# Redesigning a helical minibinder against a DUF721 domain protein

The target is a DUF721 domain-containing protein from Bacteria.

Target sequence: MRRMTPAKRYSRRRLERFVAEIVSLAKDLCPEAEIRVKIPGYEELDAWVEVVVADEMVEEVSDRLHERTSQIFDEENYWIGVHVVERSLRQKPKEQSE

Starting binder, 80 residues: SALEALRRLYERVKEAYEAGNVEVPEPMRSRFEEAIAEADPELRMRLERLLRFLEKNPSIEALRFALGDIKVMIRRAERQ

Predicted starting complex, target first:
């Protein structure tokens, strides 16, 4: 295990504060957003934040979250993945009666 | 240009996403390589990490994340 980070600048507490900022931004943009957080994220990622919003909000929320996580990556080297998805695609309609 | 290469990459990733093709095929890798060749060092690093992420995580979620990430790259290039 090379561990989560070889450098002293990595901090789980700092990562969690950045993730909380992303969650807060999502809720500010879309108060009804359903958010799930995974730490650690997928391979290569420090965290994964899934955000389910009304279909018409997806583009704006996605743009804003991706912009902020890109800033965090550039400035602090924490890579937080975001996955903003349409509520209609996450909540399969009743047609799914297999 | 970097912008044109990013737009072509975006379209290729979008095609894969819409088709449900989660693996990174040679045509998509070539689009990444074209964009990397045009990129400044910071963009190159972002693209290389994104490609690695997609290779290690062949999933619809990864492709959707990649589309959003590339879209930010495109918008930044447009503001140049």
């Amino acid at each position: 295990m090379r561990r989560m980070t070889p450098a002293k600048r990595y901090s789980r507490r700092r990562l969690e504060r950045f993730v909380a900022e992303i969650v807060s931004l999502a809720k500010d943009l879309c108060p009804e957003a359903e958010i799930r957080v995974k730490i650690p994220g997928y391979e290569e990622l420090d965290a994964w934040v899934e955000v389910v919003v009304a279909d018409e909000m997806v583009e704006e929320v996605s743009d804003r979250l991706h912009e902020r996580t890109s800033q965090i990556f550039d400035e602090e080297n924490y890579w937080i993945g975001v996955h903003v998805v349409e509520r209609s695609l996450r909540q399969k309609p009743k047609e799914q009666s297999e | 240009s970097a912008l044109e290469a990013l737009r072509r990459l975006y379209e290729r990733v979008k095609e894969a996403y819409e088709a449900g093709n989660v693996e990174v095929p040679e045509p998509m890798r070539s689009r990444f390589e074209e964009a990397i060749a045009e990129a400044d060092p910071e963009l190159r690093m972002r693209l290389e990490r994104l490609l690695r992420f997609l290779e290690k995580n062949p999933s619809i979620e990864a492709l959707r994340f990649a589309l959003g990430d590339i879209k930010v790259m495109i918008r930044r290039a447009e503001r140049q």

The binding verdicts here rest on how well interfaces score in predicted structures, so structures and outcomes alike are computed, not measured.

## Helix 3 beside the target's F73 and W79

Incorporating E18R + R46F + R49K will, by prediction, boost affinity, and all three mutations carry forward. Positions 46 and 49 sit on helix 3. R46 hydrogen-bonds to the target's S70 and lies against its F73; F46 gives up the hydrogen bond and rests against both F73 and W79. K49 keeps R49's contacts with the same two aromatics. Position 18, on helix 1, has no steady target contact before or after. New hydrogen bonds also appear between N57 and the target's E44, and between D69 and its H66. An aromatic ring probably suits this aromatic patch, though the variant does not separate the three mutations.

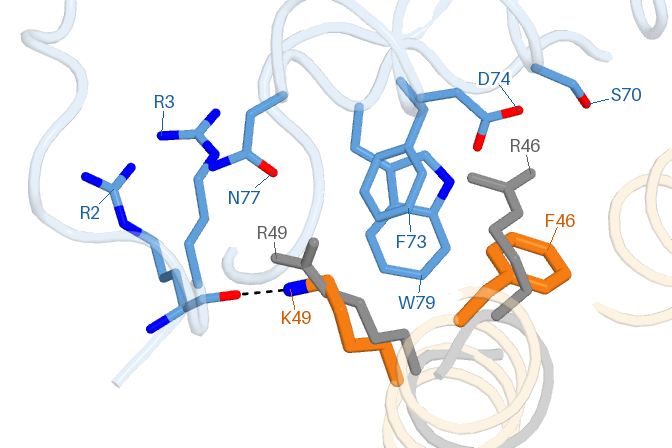
R46F and R49K near the target's S70, F73 and W79, with old side chains in gray, new ones in orange and target residues in blue. These views use one predicted model apiece and draw its polar contacts as dashes; the text follows the consensus of the predictions, so the two can differ.

## Helix 4 and its charged partners

Variant F65W + K71L + R76Q + R79F is annotated, on prediction alone, as strongly affinity-lowering. The working design stands, as it does after any variant predicted to be weaker. All four positions are on helix 4. F65 nestles against the target's W48, W79 and G81, K71 forms salt bridges with E59 and D63, R76 pairs with D74, and R79 only grazes E67. The model finds no reliable placement for the variant, so its new contacts cannot be read. Losing three positive charges opposite target acids may be the cause.

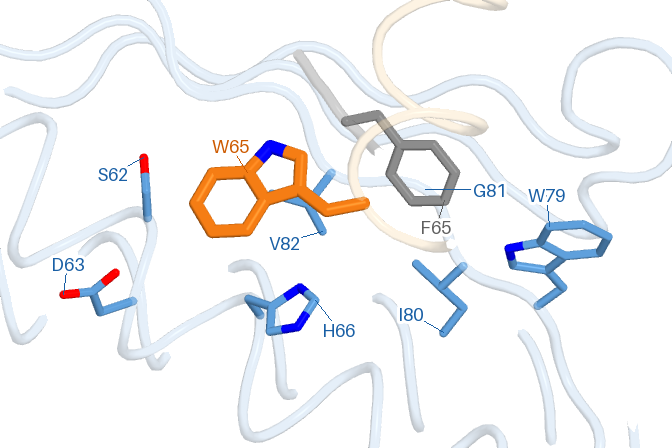
F65W near the target's H66, W79 and G81.

Predicted engagement of the target by the F46L + K56I + R64W + R76Q variant wanes sharply. F46 touches the target's F73 and W79, and K56, also on helix 3, forms a salt bridge with E44. On helix 4, R64 lies against H83, bonds through its side chain to the backbone of V84 and pairs with E86, while R76 pairs with D74. The variant's pose is too uncertain to show what replaces these contacts. Again, three positive charges that face acids are gone, which plausibly hurts.

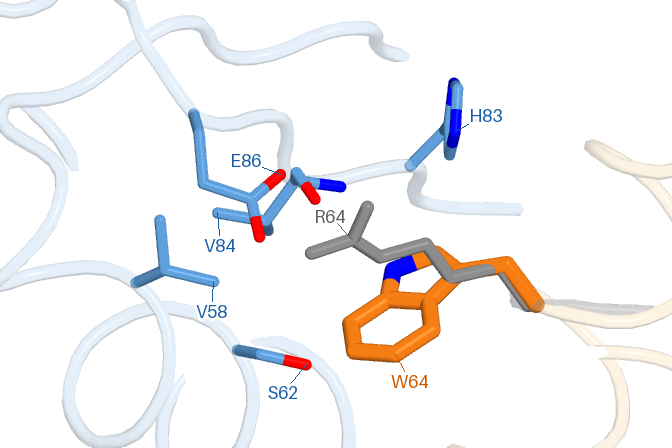
R64W near the target's H83, V84 and E86, with the variant laid onto the earlier design's pose.

Against the working design, K56L + E61D + K71A + R76Q is predicted to leave a much poorer binder. K56 pairs with the target's E44, K71 with E59 and D63, and R76 with D74. E61, near the start of helix 4, rests against H83; aspartate keeps its charge on a shorter side chain. No dependable pose emerges. The likeliest burden is the loss of positive charge at 56, 71 and 76, but the variant cannot say which position matters most.

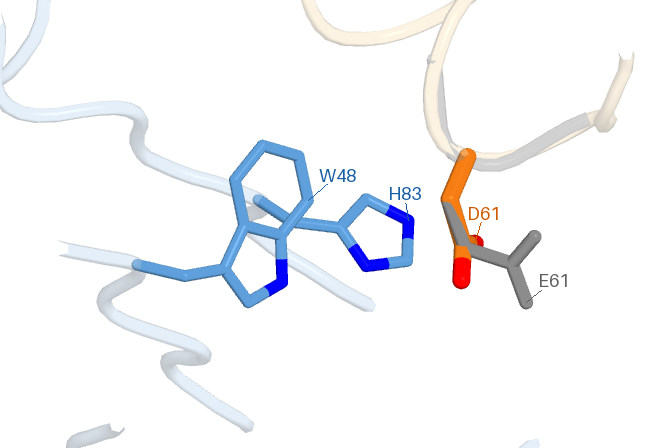
E61D near the target's W48 and H83, with the variant laid onto the earlier design's pose.

## Position 69 and the corner around Y42

Incorporating R7E + P41R + K49A + D69W will, the predictions say, reduce affinity by a wide margin. Here the pose is readable. On helix 4, D69 makes two hydrogen bonds to the target's H66, one of them from its backbone; W69 loses both and spreads over H66, S70, F73 and W79. On helix 3, A49 keeps W79 but drops F73, and the unchanged M45 loses F73 too. R76 gains a hydrogen bond to S70. Positions 7 and 41 touch nothing steadily in either design. Tryptophan's bulk may disturb the neighboring contacts, though K49A could share the blame.

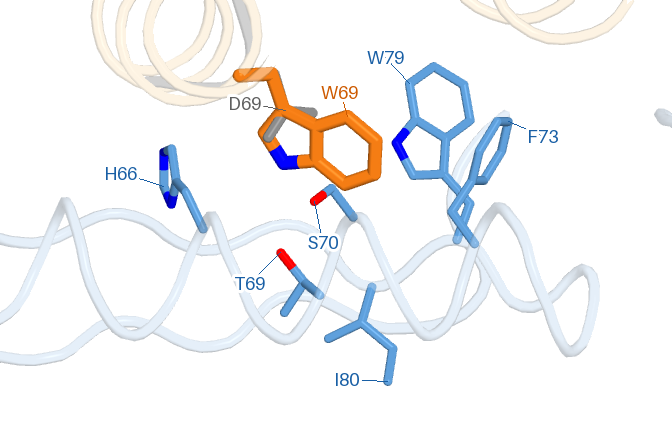
D69W near the target's H66, S70, F73 and W79.

Variant K14A + F53N + A62M is annotated as strongly affinity-lowering, again a prediction. F53, on helix 3, lies against the target's Y42, E44 and L45; N53 merely brushes E44 and W79. On helix 4, M62 gains contact with Y42, where A62 has no steady contact. Elsewhere K49 loses F73 and N57 loses its hydrogen bond to E44. Position 14, on helix 1, stays clear of the target. A small polar asparagine is probably a poor substitute for a ring beside Y42 and L45.

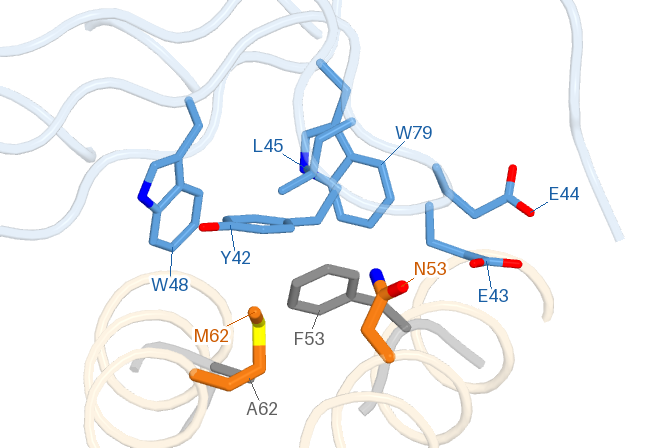
F53N and A62M near the target's Y42, L45, W48 and W79.

Predicted engagement of the target by the F65H + G68E + V72R variant falls away steeply. All three positions are on helix 4. F65 sits among the target's W48, W79 and G81, G68 has only a glancing contact with H66, and V72 rests against H66 and E67. The variant yields no trustworthy pose. Placing polar or charged groups at two nonpolar contact positions, 65 and 72, is a plausible reason.

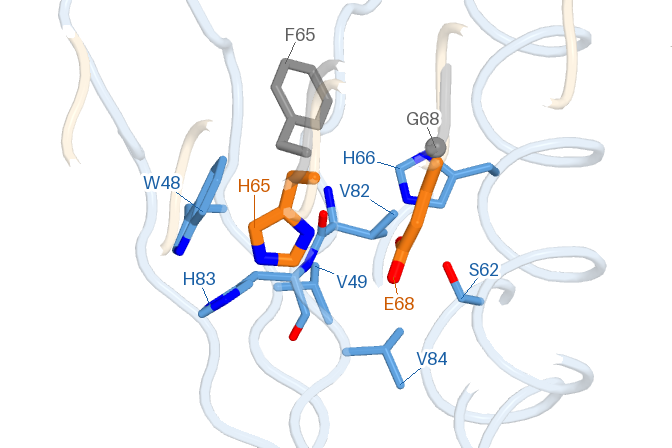
F65H and G68E near the target's W48, H66 and H83, with the variant laid onto the earlier design's pose.

Against the working design, E61P + A62M + R64K + D69V is predicted to leave a better binder, and all four mutations carry forward. All lie on helix 4. P61 keeps E61's contact with the target's H83. M62 now reaches Y42 and W48. K64 preserves everything R64 does: contact with H83, a side-chain hydrogen bond to the backbone of V84, and a salt bridge with E86. V69 trades D69's hydrogen bonds for nonpolar contact with H66.

Other contacts shift as well. F53 reaches W79 and K71 lies against D63, while F53 and K56 pull back from E44, though K56 keeps its salt bridge there, and N57 leaves Y42. The added nonpolar surface at 62 may help, but M62 also appears beside F53N in a weaker variant, so it does not guarantee a gain.

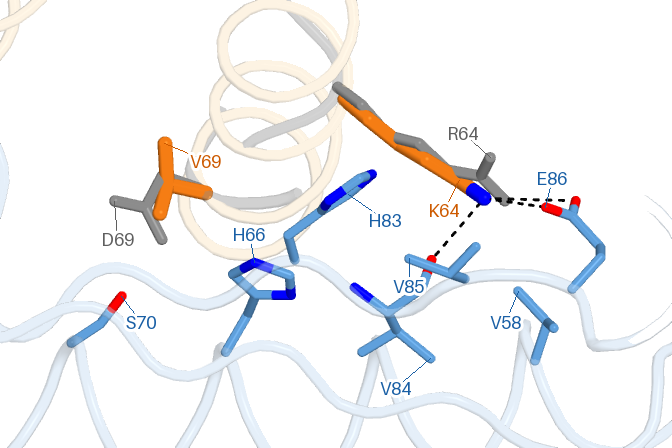
R64K and D69V near the target's H66, H83, V84 and E86.

## Position 46 and the far end of helix 4

Incorporating F46Y + K56R + R75E will, by prediction, greatly reduce affinity. Y46 keeps F46's contacts with the target's F73 and W79 and adds a hydrogen bond to W79. R56 moves its salt bridge from E44 to E43. On helix 4, R75 only skims D63 and E67, but E75 puts a negative charge close to D63. Elsewhere F65 loses L45, V69 loses H66 and R76 loses its salt bridge with E67. Repulsion between E75 and D63 is the plainest explanation, although the mutations are not separated.

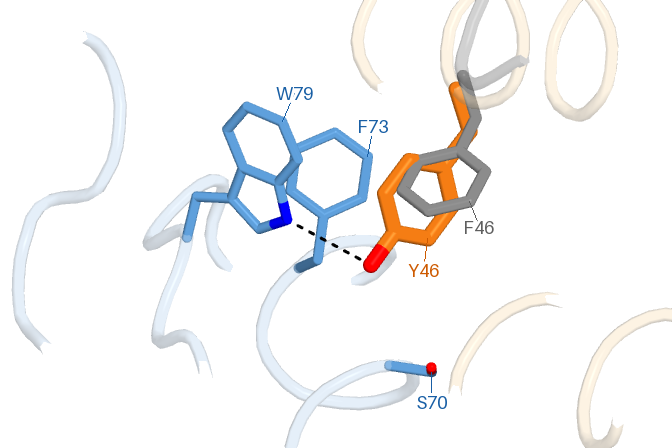
F46Y near the target's S70, F73 and W79.

Variant K71N + R76F + R79A is annotated as markedly affinity-lowering in the predictions. These helix 4 residues form salt bridges in the working design: K71 with the target's E59 and D63, R76 with E67 and D74, and R79 with E67. The variant has no pose firm enough to interpret. All three replacements are uncharged, so the acids opposite probably lose their partners.

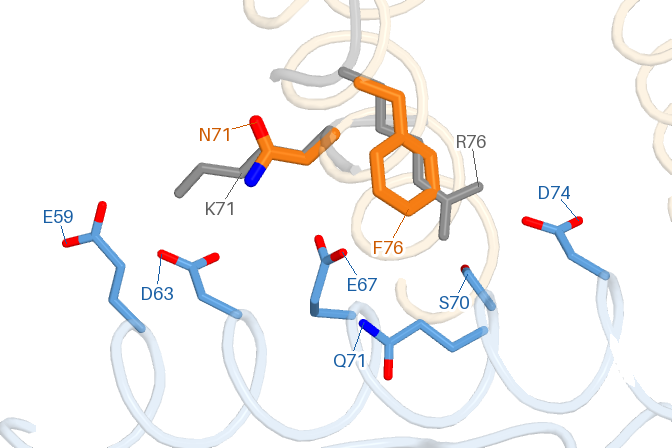
R76F and K71N near the target's E59, D63, E67 and D74, with the variant laid onto the earlier design's pose.

## The start of helix 4, near H83

Predicted engagement of the target by the P61Q + K64N + G68Q + M73H variant drops heavily. P61 and K64 both touch the target's H83, and K64 also bonds to the backbone of V84 and pairs with E86. Farther along helix 4, G68 makes slight contact with S62 and H66, and M73 with S70. The new arrangement cannot be placed with confidence. Asparagine carries no charge to pair with E86, which may account for part of the loss.

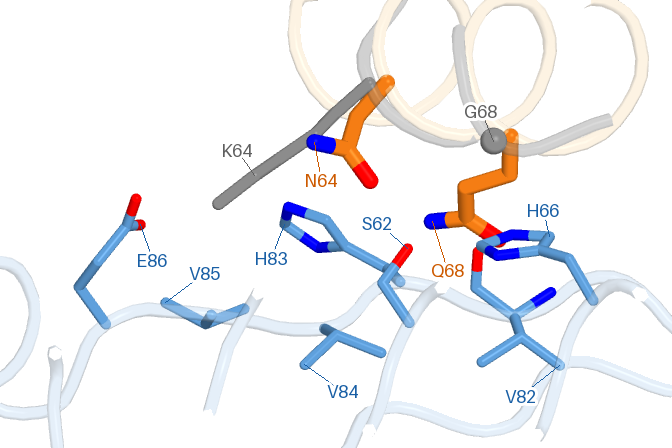
K64N and G68Q near the target's H66, H83, V84 and E86, with the variant laid onto the earlier design's pose.

Against the working design, N57M + P61T + G68N + V72Y is predicted to leave a far poorer binder. N57, in the loop before helix 4, touches the target's E43. P61 rests against H83, G68 slightly meets S62 and H66, and V72 lies against H66 and E67. The variant's own contacts remain unresolved. Larger side chains at 68 and 72 may crowd the surface near H66.

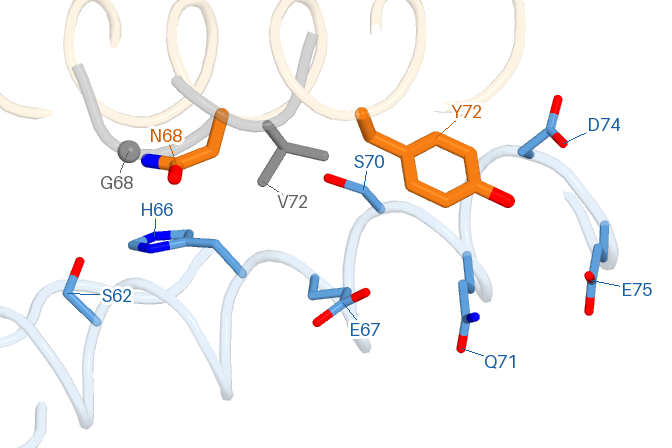
V72Y and G68N near the target's S62, H66 and E67.

Incorporating F53I + P61F + F65L will, on these predictions, cut affinity severely. F53 touches the target's Y42, E43, L45 and W79, while F65 touches L45, W48, W79 and G81. P61 contributes its contact with H83. No settled pose is available for the variant. Isoleucine and leucine remain nonpolar but lack a ring, which may matter among so many target aromatics.

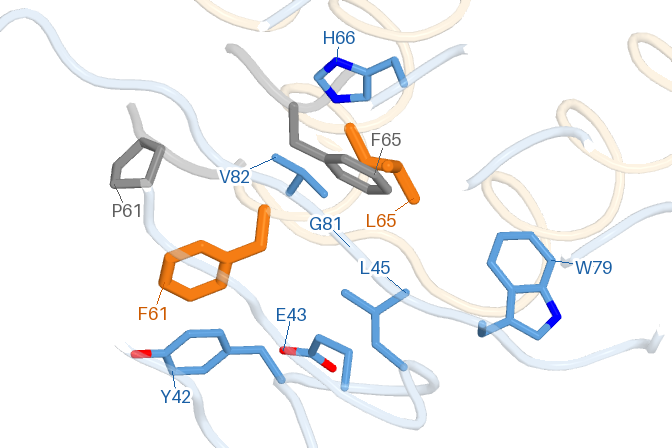
F65L and P61F near the target's L45, H66, W79 and G81.

Variant M62G + F65D + G68Y + V72F is annotated as strongly affinity-lowering, as a prediction. M62 covers the target's Y42 and W48, F65 sits against L45, W48, W79 and G81, G68 lightly meets S62 and H66, and V72 touches H66 and E67. The model offers no clear view of the replacements. F65D, which puts a negative charge in a largely nonpolar contact, is a likely contributor.

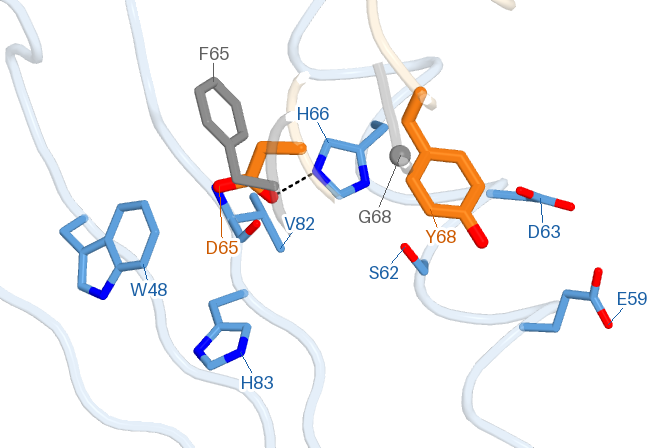
F65D and G68Y near the target's W48, S62, H66 and H83.

## F65 and the basic end of helix 4

Predicted engagement of the target by the V72M + R75K + R76Y + R79K variant declines sharply. V72 touches the target's H66 and E67, R75 grazes D63 and E67, R76 pairs with E67 and D74, and R79 pairs with E67. The variant's pose is not reliable. Lysine keeps the positive charge at 75 and 79, but tyrosine removes it at 76, a plausible weak point opposite two acids.

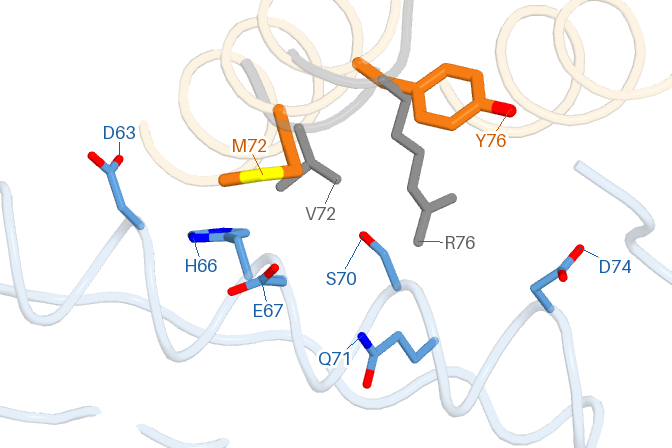
V72M and R76Y near the target's H66, E67 and D74.

Against the working design, F46I + F65V + K71L is predicted to leave a much poorer binder. F46 rests against the target's F73 and W79, F65 against L45, W48, W79 and G81, and K71 pairs with E59 and D63. What the new side chains do is left unresolved. Two rings disappear from aromatic surroundings, which probably costs contact, but the lost charge at 71 cannot be ruled out.

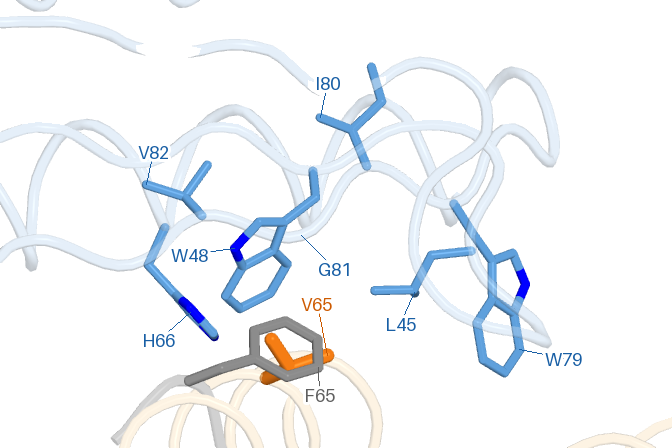
F65V near the target's L45, W48, W79 and G81.

Incorporating M62F + K64R + R76L will, by prediction, reduce affinity, plainly but not drastically. The pose can be read. F62 keeps M62's contacts with the target's Y42 and W48. R64 keeps H83 and E86 but loses the hydrogen bond to the backbone of V84. L76 has no steady contact in place of R76's salt bridges with E67 and D74. R79 also loses its salt bridge with E67, and V69 its contact with H66. The missing charge pairs are the likeliest reason.

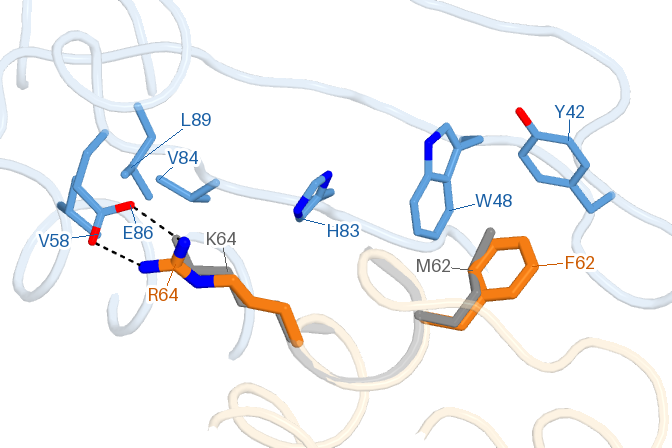
K64R and M62F near the target's Y42, W48, H83, V84 and E86.

Variant F65L + M73F + R75M + R76K is annotated as strongly affinity-lowering, once more a prediction. F65 lies against the target's L45, W48, W79 and G81, M73 brushes S70, R75 skims D63 and E67, and R76 pairs with E67 and D74. The variant gives no dependable pose. K76 keeps its charge, so the missing ring at 65 is a reasonable suspect, though not an isolated one.

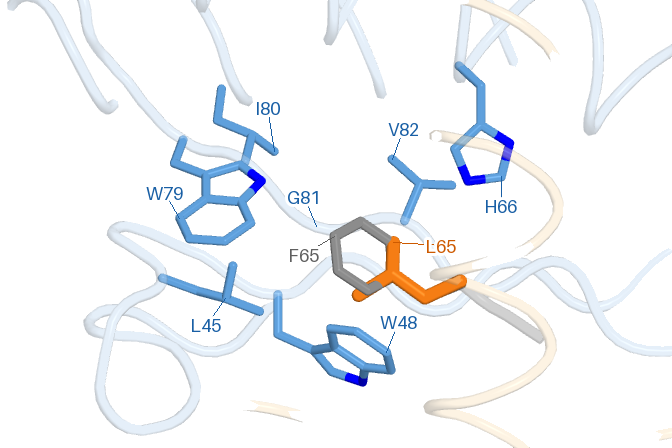
F65L near the target's L45, W48, W79 and G81.

## The whole interface

The best design combines E18R + R46F + R49K with E61P + A62M + R64K + D69V, and is predicted to bind far better than the start.

Final binder: SALEALRRLYERVKEAYRAGNVEVPEPMRSRFEEAIAEADPELRMFLEKLLRFLEKNPSIPMLKFALGVIKVMIRRAERQ

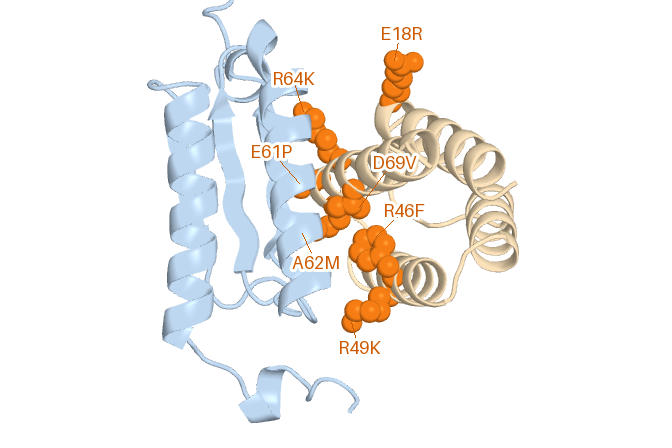
The whole final complex, with the target in pale blue, the binder in pale orange and the side chains that differ from the start as orange spheres.

## What this target wants from a binder

The predictions favor two neighboring helices that combine an aromatic core with a positively charged edge. Because mutations always come in groups, these are leanings, not isolated effects.

For the core, keep phenylalanine at 46, 53 and 65, facing the target's Y42, L45, W48, F73 and W79. Every variant that replaces one of them after F46 arrives is predicted to be weaker, even F46Y, which keeps its aromatic contacts. Methionine at 62 suits Y42 and W48; phenylalanine makes the same contacts, but only in a weaker variant.

For the edge, keep positive charge at 56, 64, 71, 76 and 79, opposite the target's E44, E86, E59, D63, E67 and D74. Lysine at 64 is favored in the final design, although arginine makes the same contacts in the start. Charge alone may not suffice at 76 or 79, where lysine appears only in weaker variants. Avoid negative charge at 75, close to D63.

Around H66, small residues are the safer choice: glycine at 68, and valine at 69 and 72. Proline at 61 keeps contact with H83, and its tested replacements all sit in weaker variants.